Designing a minibinder against thioredoxin

A tryptophan sits just before the two active-site cysteines of thioredoxin, offering a binder a broad aromatic surface. Here the target is a thioredoxin from Pseudomonadota, and the binder is a 73-residue miniprotein.

Target sequence: MSALIELTEDNFDSIISTEGVCVVRFWAPWCGPCRMVAPIFSQLSAEMQKNATFAEINIDEAQEVAMKYGIRSIPTTLVYKNGQPVDSLVGVASLSQFKNLVSSNL

Starting binder: ELIFELEIKGYGTAFVYRLRDPKDPNREIYIMALRQPGADGIYLLELLSKKAAKYLQKHKDDVVAFVKNYVNQ

Here is the predicted structure of the unmutated complex.
Amino acid sequence: MSALIELTEDNFDSIISTEGVCVVRFWAPWCGPCRMVAPIFSQLSAEMQKNATFAEINIDEAQEVAMKYGIRSIPTTLVYKNGQPVDSLVGVASLSQFKNLVSSNL
Amino acid sequence: ELIFELEIKGYGTAFVYRLRDPKDPNREIYIMALRQPGADGIYLLELLSKKAAKYLQKHKDDVVAFVKNYVNQ
Repeated sequence: MSALIELTEDNFDSIISTEGVCVVRFWAPWCGPCRMVAPIFSQLSAEMQKNATFAEINIDEAQEVAMKYGIRSIPTTLVYKNGQPVDSLVGVASLSQFKNLVSSNL
Repeated sequence: ELIFELEIKGYGTAFVYRLRDPKDPNREIYIMALRQPGADGIYLLELLSKKAAKYLQKHKDDVVAFVKNYVNQ
């Protein structure tokens, strides 16, 4: 399995506060475009796991987190660096676009 | 769980889903979402109570008004 961490309301803050780059994908099982991103994000994590922490969070079980962090659509990928939000990507993206997002913030 | 959907010409398709909370399967929280044509994502419009979701299911004109107000903000 890829190096993806499953986030919940219980561990979200501690994981995103990790030193370095943390990349988080927000998704839901009823979201068709989210299913298109899932394999791409998994491949991203496998290829870049030595550069950053990769995680995903299902908003069905984390509505308060999605609201707190201003998620207005899914899929959305947020980039945190040393606990601070530094970048994001909204919607479906290619592997190359995801790699650029992560690399730009290392 | 999808509760209903409504195609709104010029704005896309509105959806109301019941969210599944594995920590509390009896919890009834709903969300209104919007997929615009050709969009690569789904907008999260509003969390809804059970009463609000059932009301909107029976009053589609209010769903249309909500979507138009959201988009035109």

Each candidate mutates the baseline, meaning the best design so far. All structures, and every verdict on whether binding goes up, goes down or holds steady, come from computation rather than measurement.

What happens on changing arginine 27 to lysine, in a loop with no steady target contact, and arginine 35 to glutamine, on the third strand against the target's Pro33? Predicted affinity rises, and both mutations are kept. Lys27 hydrogen bonds to the target's Gln63, Gln35 only grazes Pro33, and the binder's Ala33 meets the target's Trp30. The added contacts may explain the gain, but neither mutation can be credited alone.

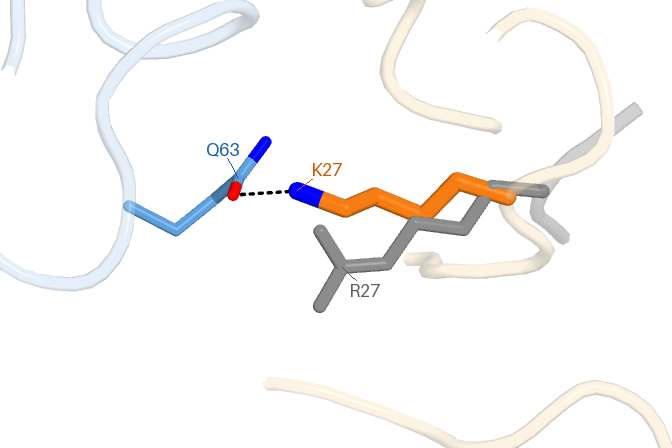
Arginine 27 to lysine near Gln63, with the old side chain gray, the new one orange and target residues blue. Throughout, dashed lines are the polar contacts of just the one model drawn; the text counts only contacts that most of the models share.

How about leucine 19 to glutamine, on the second strand against the target's Asp60 and Gln63, with arginine 20 to lysine, in a loop brushing Asp60 and Glu61? Predicted binding is greatly reduced. No reliable bound arrangement emerges, so blaming the loss of leucine's nonpolar packing is only a guess.

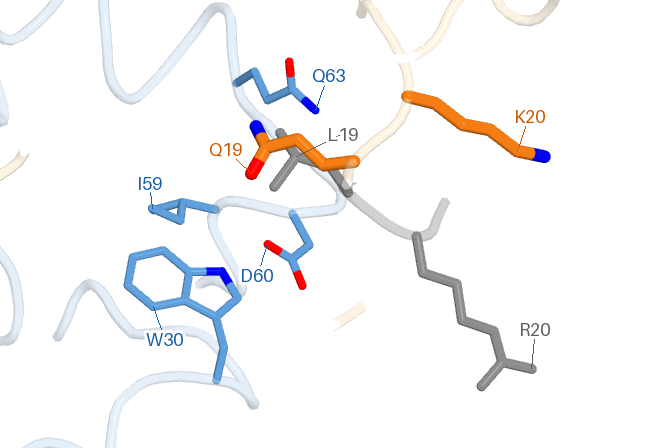
Leucine 19 to glutamine and arginine 20 to lysine, with the target's Trp30, Ile59, Asp60 and Gln63.

The binder's Tyr17 lies against the target's Trp30, while its loop residue Asp40 contacts Gly91 and hydrogen bonds to the backbone of Val92. What comes of changing tyrosine 17 to tryptophan and aspartate 40 to isoleucine? This is a far poorer predicted binder, again without a dependable model of the complex. Isoleucine cannot make side-chain hydrogen bonds, which could matter.

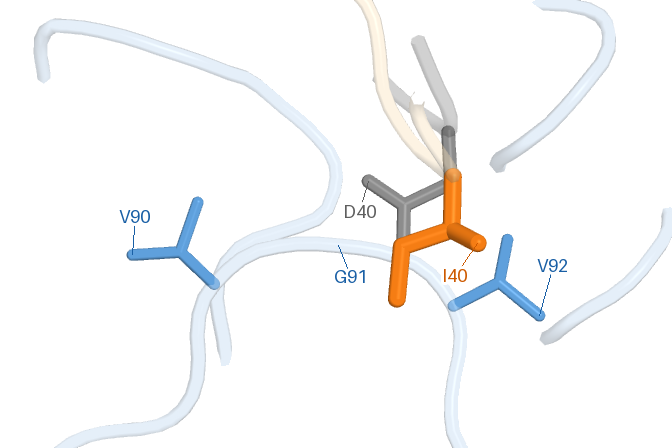
Aspartate 40 to isoleucine, with the target's Val90, Gly91 and Val92.

What about aspartate 40 to phenylalanine, plus aspartate 21 to tyrosine in the loop skimming the target's Asp60 and Glu61? The pair is predicted to weaken binding. Phe40 keeps the backbone-to-backbone bond with Val92 but loses the other hydrogen bond and the Gly91 contact, while Tyr21 touches the target only lightly. The rings seem to add too little in return.

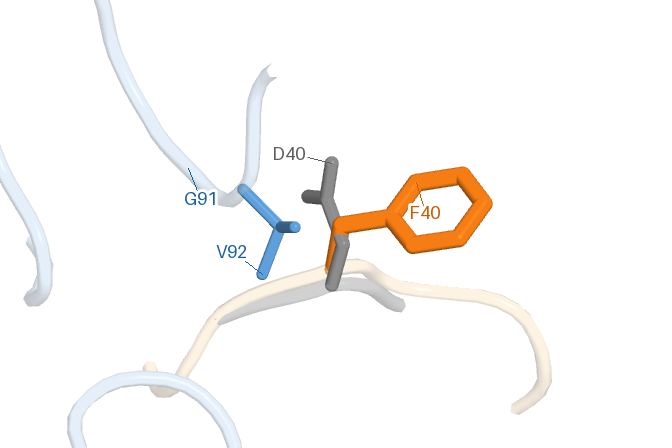
Aspartate 40 to phenylalanine, with the target's Gly91 and Val92.

How does tyrosine 17 to tryptophan, facing the target's Trp30, fare alongside arginine 20 to phenylalanine, at the fringe of Asp60 and Glu61? Predicted binding is essentially unchanged, and the baseline stays. Both new residues keep their predecessors' contacts, which points to isoleucine 40 as the likelier problem earlier.

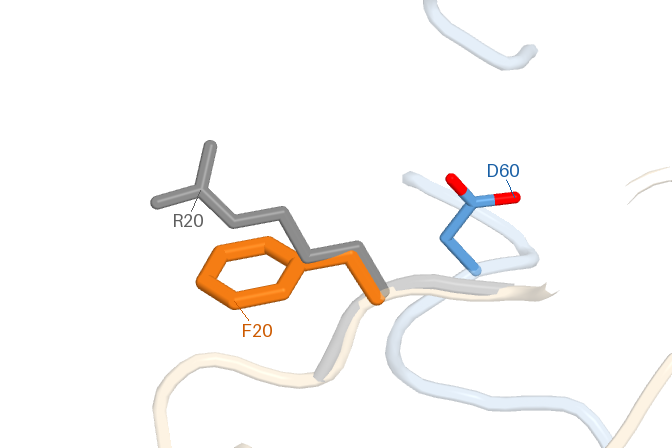
Arginine 20 to phenylalanine, with the target's Asp60.

And tyrosine 17 to alanine, with glycine 41 to serine in a loop lightly touching the target's Pro33, Ile74 and Pro75? Predicted affinity rises sharply, and both join the baseline. Ala17 still touches Trp30, now joined by the binder's Leu2 and Phe15, and the binder's Glu1 gains a backbone hydrogen bond to Asp60. Ser41 additionally brushes the target's Ser73, Val90 and Gly91. Some contacts elsewhere go, but alanine may let the sheet settle around Trp30. Serine's share cannot be separated.

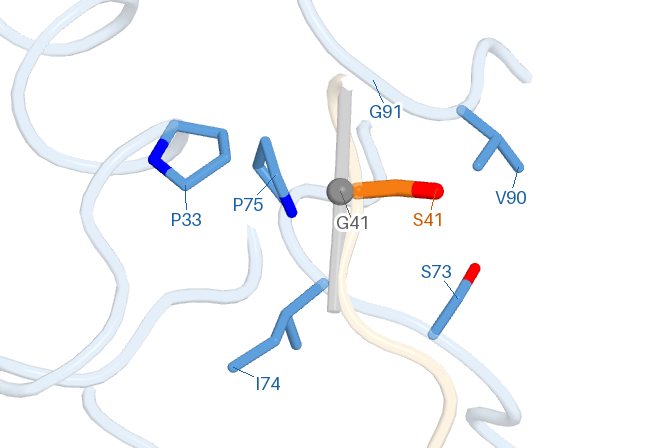
Glycine 41 to serine, with the target's Pro33, Ser73, Ile74, Pro75, Val90 and Gly91.

What follows from leucine 2 to tryptophan, on the first strand against Trp30, and aspartate 21 to arginine, now beside the target's negatively charged Glu9? The combination is predicted to be very damaging. Trp2 still meets Trp30, but Arg21 only grazes Gln63, and the binder's Glu1 and Phe15 lose their new contacts. The larger ring may disturb the sheet's fit, although arginine could also be responsible.

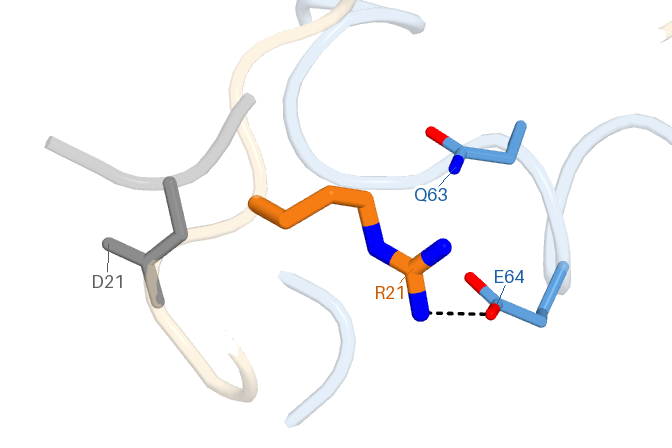
Aspartate 21 to arginine near the target's Gln63 and Glu64, with the old binder laid onto the new pose.

The binder's Leu19 contacts the target's Ile59, Asp60 and Gln63, and Leu44, on its fourth strand, rests on Ile71 and Arg72. What if we change leucine 19 to tryptophan and leucine 44 to glutamine? Predicted affinity falls steeply. Trp19 hydrogen bonds to the target's Glu61 backbone and Gln44 to its Gln63, but they leave Ile59 and Ile71. Polar contacts apparently fail to replace that nonpolar packing.

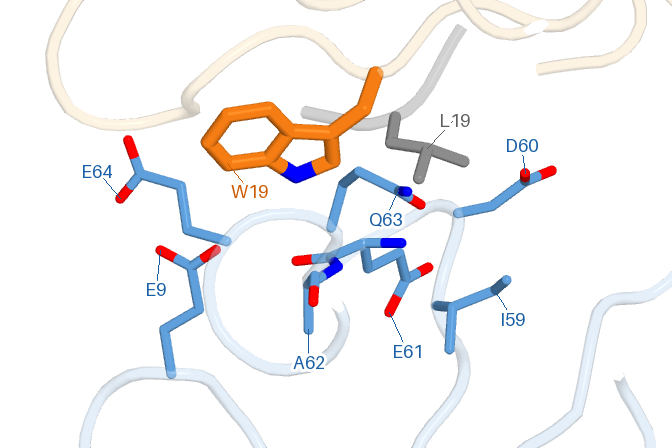
Leucine 19 to tryptophan, with the target's Glu9 and Ile59 through Glu64.

What does leucine 44 to aspartate do alone, at that same spot on Ile71 and Arg72? It is predicted to weaken binding. The backbone bond to Arg72 survives, but the Ile71 contact goes, as does some neighboring packing on the target's Trp30 and Met67. A short, charged side chain probably suits this greasy patch poorly.

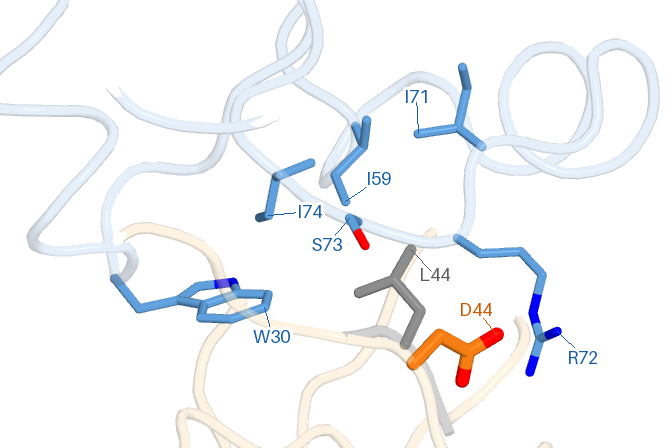
Leucine 44 to aspartate, with the target's Trp30, Ile59 and Ile71 through Ile74.

How does the target's Trp30 take to alanine 33 to methionine, which faces it from the third strand? The mutation is predicted to be tolerated, but is not kept. Met33 contacts Trp30 while the binder's Ile31 ceases to, so the extra bulk may merely trade contacts.

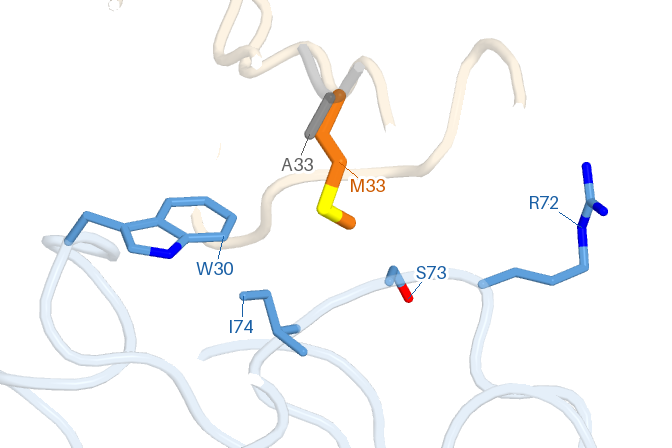
Alanine 33 to methionine, with the target's Trp30, Arg72, Ser73 and Ile74.

What about aspartate 21 to serine, next to the target's Glu9? Predicted binding is improved, making this the new baseline. Ser21 hydrogen bonds to Glu9, the binder's Arg20 and Lys27 gain backbone hydrogen bonds to Gln63, and Lys27 reaches Glu64. Removing the repulsion between two acids likely lets the loop sit closer.

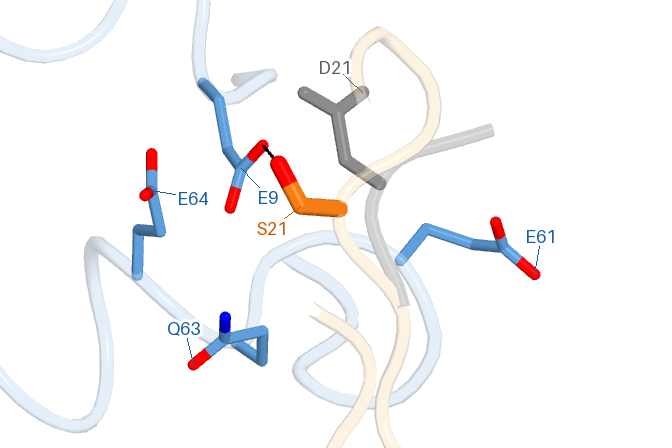
Aspartate 21 to serine, with the target's Glu9, Glu61, Gln63 and Glu64.

Further along that loop, Lys23 forms a salt bridge with the target's Asp10. What is the effect of lysine 23 to glutamate? Predicted affinity holds about level, and lysine stays. Glu23 still touches Asp10 despite their matching charges, suggesting that the bridge contributes little.

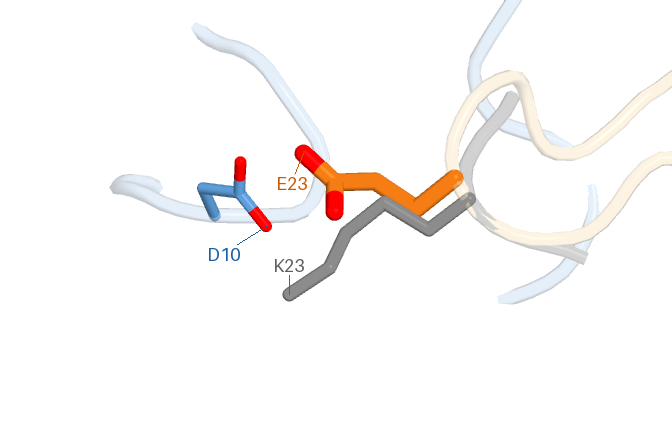
Lysine 23 to glutamate, with the target's Asp10.

The binder's Arg20 now makes a salt bridge to the target's Glu61 and backbone bonds to Asp60, Ala62 and Gln63. How does arginine 20 to lysine fare with proline 22 to lysine, which replaces another Glu61 contact? The result is a poorer predicted binder. Lys22 gains a backbone hydrogen bond to Glu9, but both positions leave Glu61, and Lys27 loses its salt bridge to Glu64. Proline's rigidity or arginine's reach may help hold the loop in place.

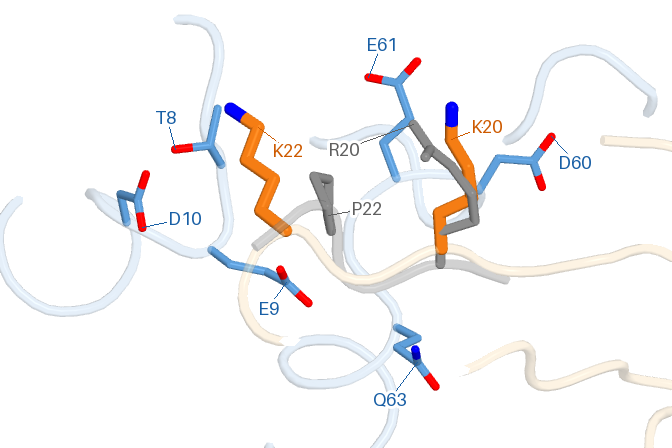
Arginine 20 to lysine and proline 22 to lysine, with the target's Glu9, Asp60, Glu61 and Gln63.

What about lysine 23 to histidine, at the Asp10 bridge, with isoleucine 29 to tyrosine, on the third strand against the target's Gln63 and Met67? Predicted binding is reduced. His23 hydrogen bonds to Asp10 and Glu64, but Tyr29 misses Met67, and Lys27 lets go of Gln63 and Glu64. Since position 23 tolerates glutamate, tyrosine is the likelier cause.

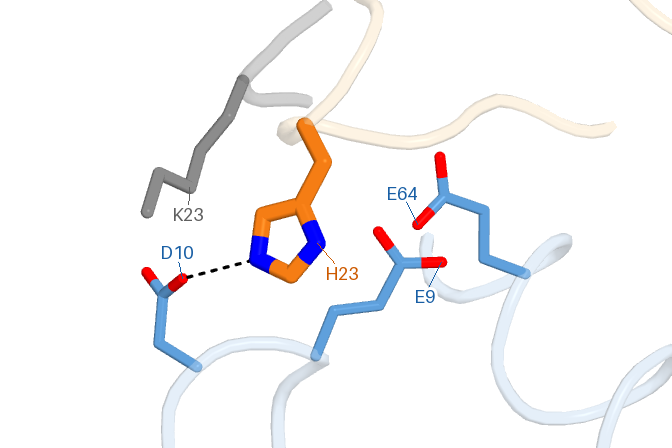
Lysine 23 to histidine, with the target's Glu9, Asp10 and Glu64.

What results from leucine 19 to tryptophan, against the target's Ile59, Asp60 and Gln63, and leucine 47 to phenylalanine, on the fourth strand against Met67? Predicted affinity falls a long way. Phe47 keeps Met67 and adds Gln63, but Trp19 again leaves Ile59, and the binder's Glu1 and Arg20 lose their bonds to Asp60. Tryptophan may be too bulky here, though it is never tested alone.

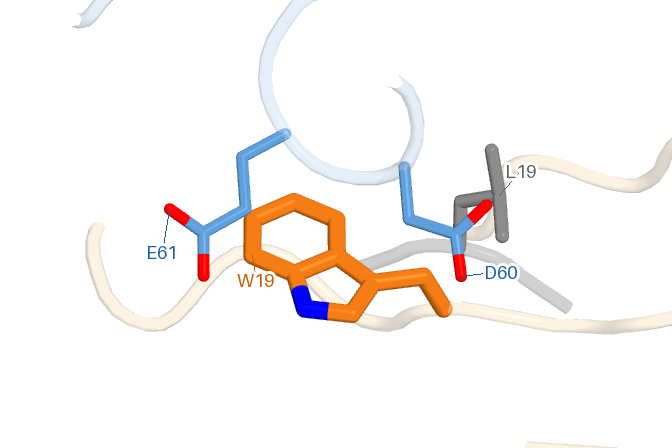
Leucine 19 to tryptophan near the target's Asp60 and Glu61, with the old binder laid onto the new pose.

What happens with alanine 17 to asparagine, facing the target's Trp30? It is predicted to be highly damaging. Asn17 still touches the ring, but the binder's Leu2 leaves it, Leu19 leaves Ile59, and Glu1 loses its Asp60 bond. Tyrosine and tryptophan appear interchangeable here, so size may not be everything, and burying a polar amide is plausibly costly.

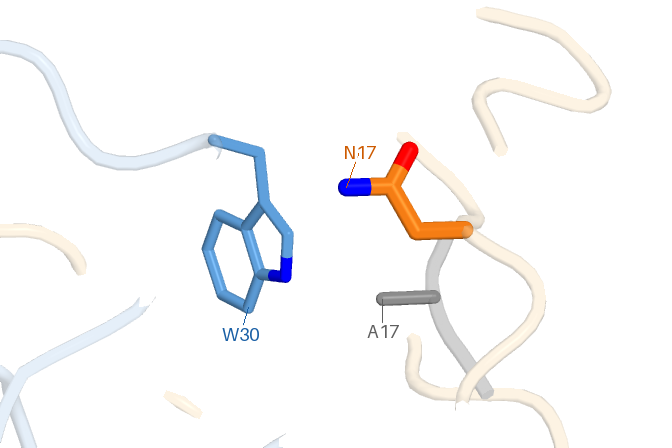
Alanine 17 to asparagine, with the target's Trp30.

The best design, a far better predicted binder than the start, combines tyrosine 17 to alanine, aspartate 21 to serine, arginine 27 to lysine, arginine 35 to glutamine and glycine 41 to serine. Its interface is modelled with confidence.

Final binder: ELIFELEIKGYGTAFVARLRSPKDPNKEIYIMALQQPGADSIYLLELLSKKAAKYLQKHKDDVVAFVKNYVNQ

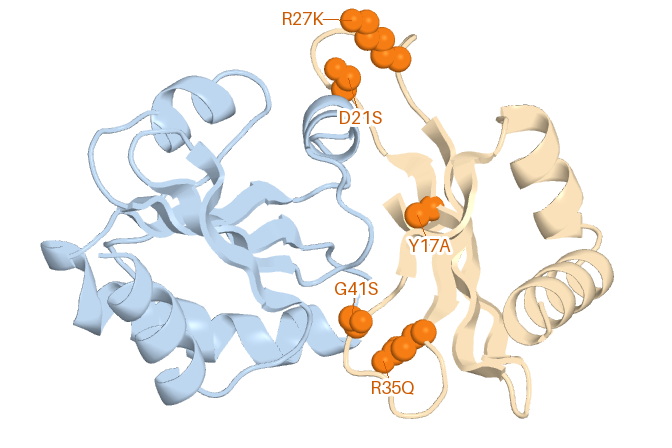
The final complex, with the target pale blue, the binder pale orange and side chains that differ from the start as orange spheres.

The predictions favor a nonpolar cradle for the target's Trp30, built from the binder's Leu2, Phe15, Ala17, Ile31, Ala33 and Ile42. Alanine at 17, introduced with serine at 41, does best, and asparagine there should be avoided. They also favor aliphatic side chains at binder positions 19, 29 and 44, against the target's Ile59, Met67 and Ile71. Candidates with polar or aromatic replacements there lose ground, though only position 44 is tested alone.

Around this core, binder positions 42 and 44 pair their backbones with the target's Ile74 and Arg72, and aspartate at 40 appears preferable to large nonpolar residues. Facing the target's acidic patch, the predictions favor serine over aspartate at 21 and keeping Arg20, Pro22 and Lys27, while the charge at 23 seems to matter little.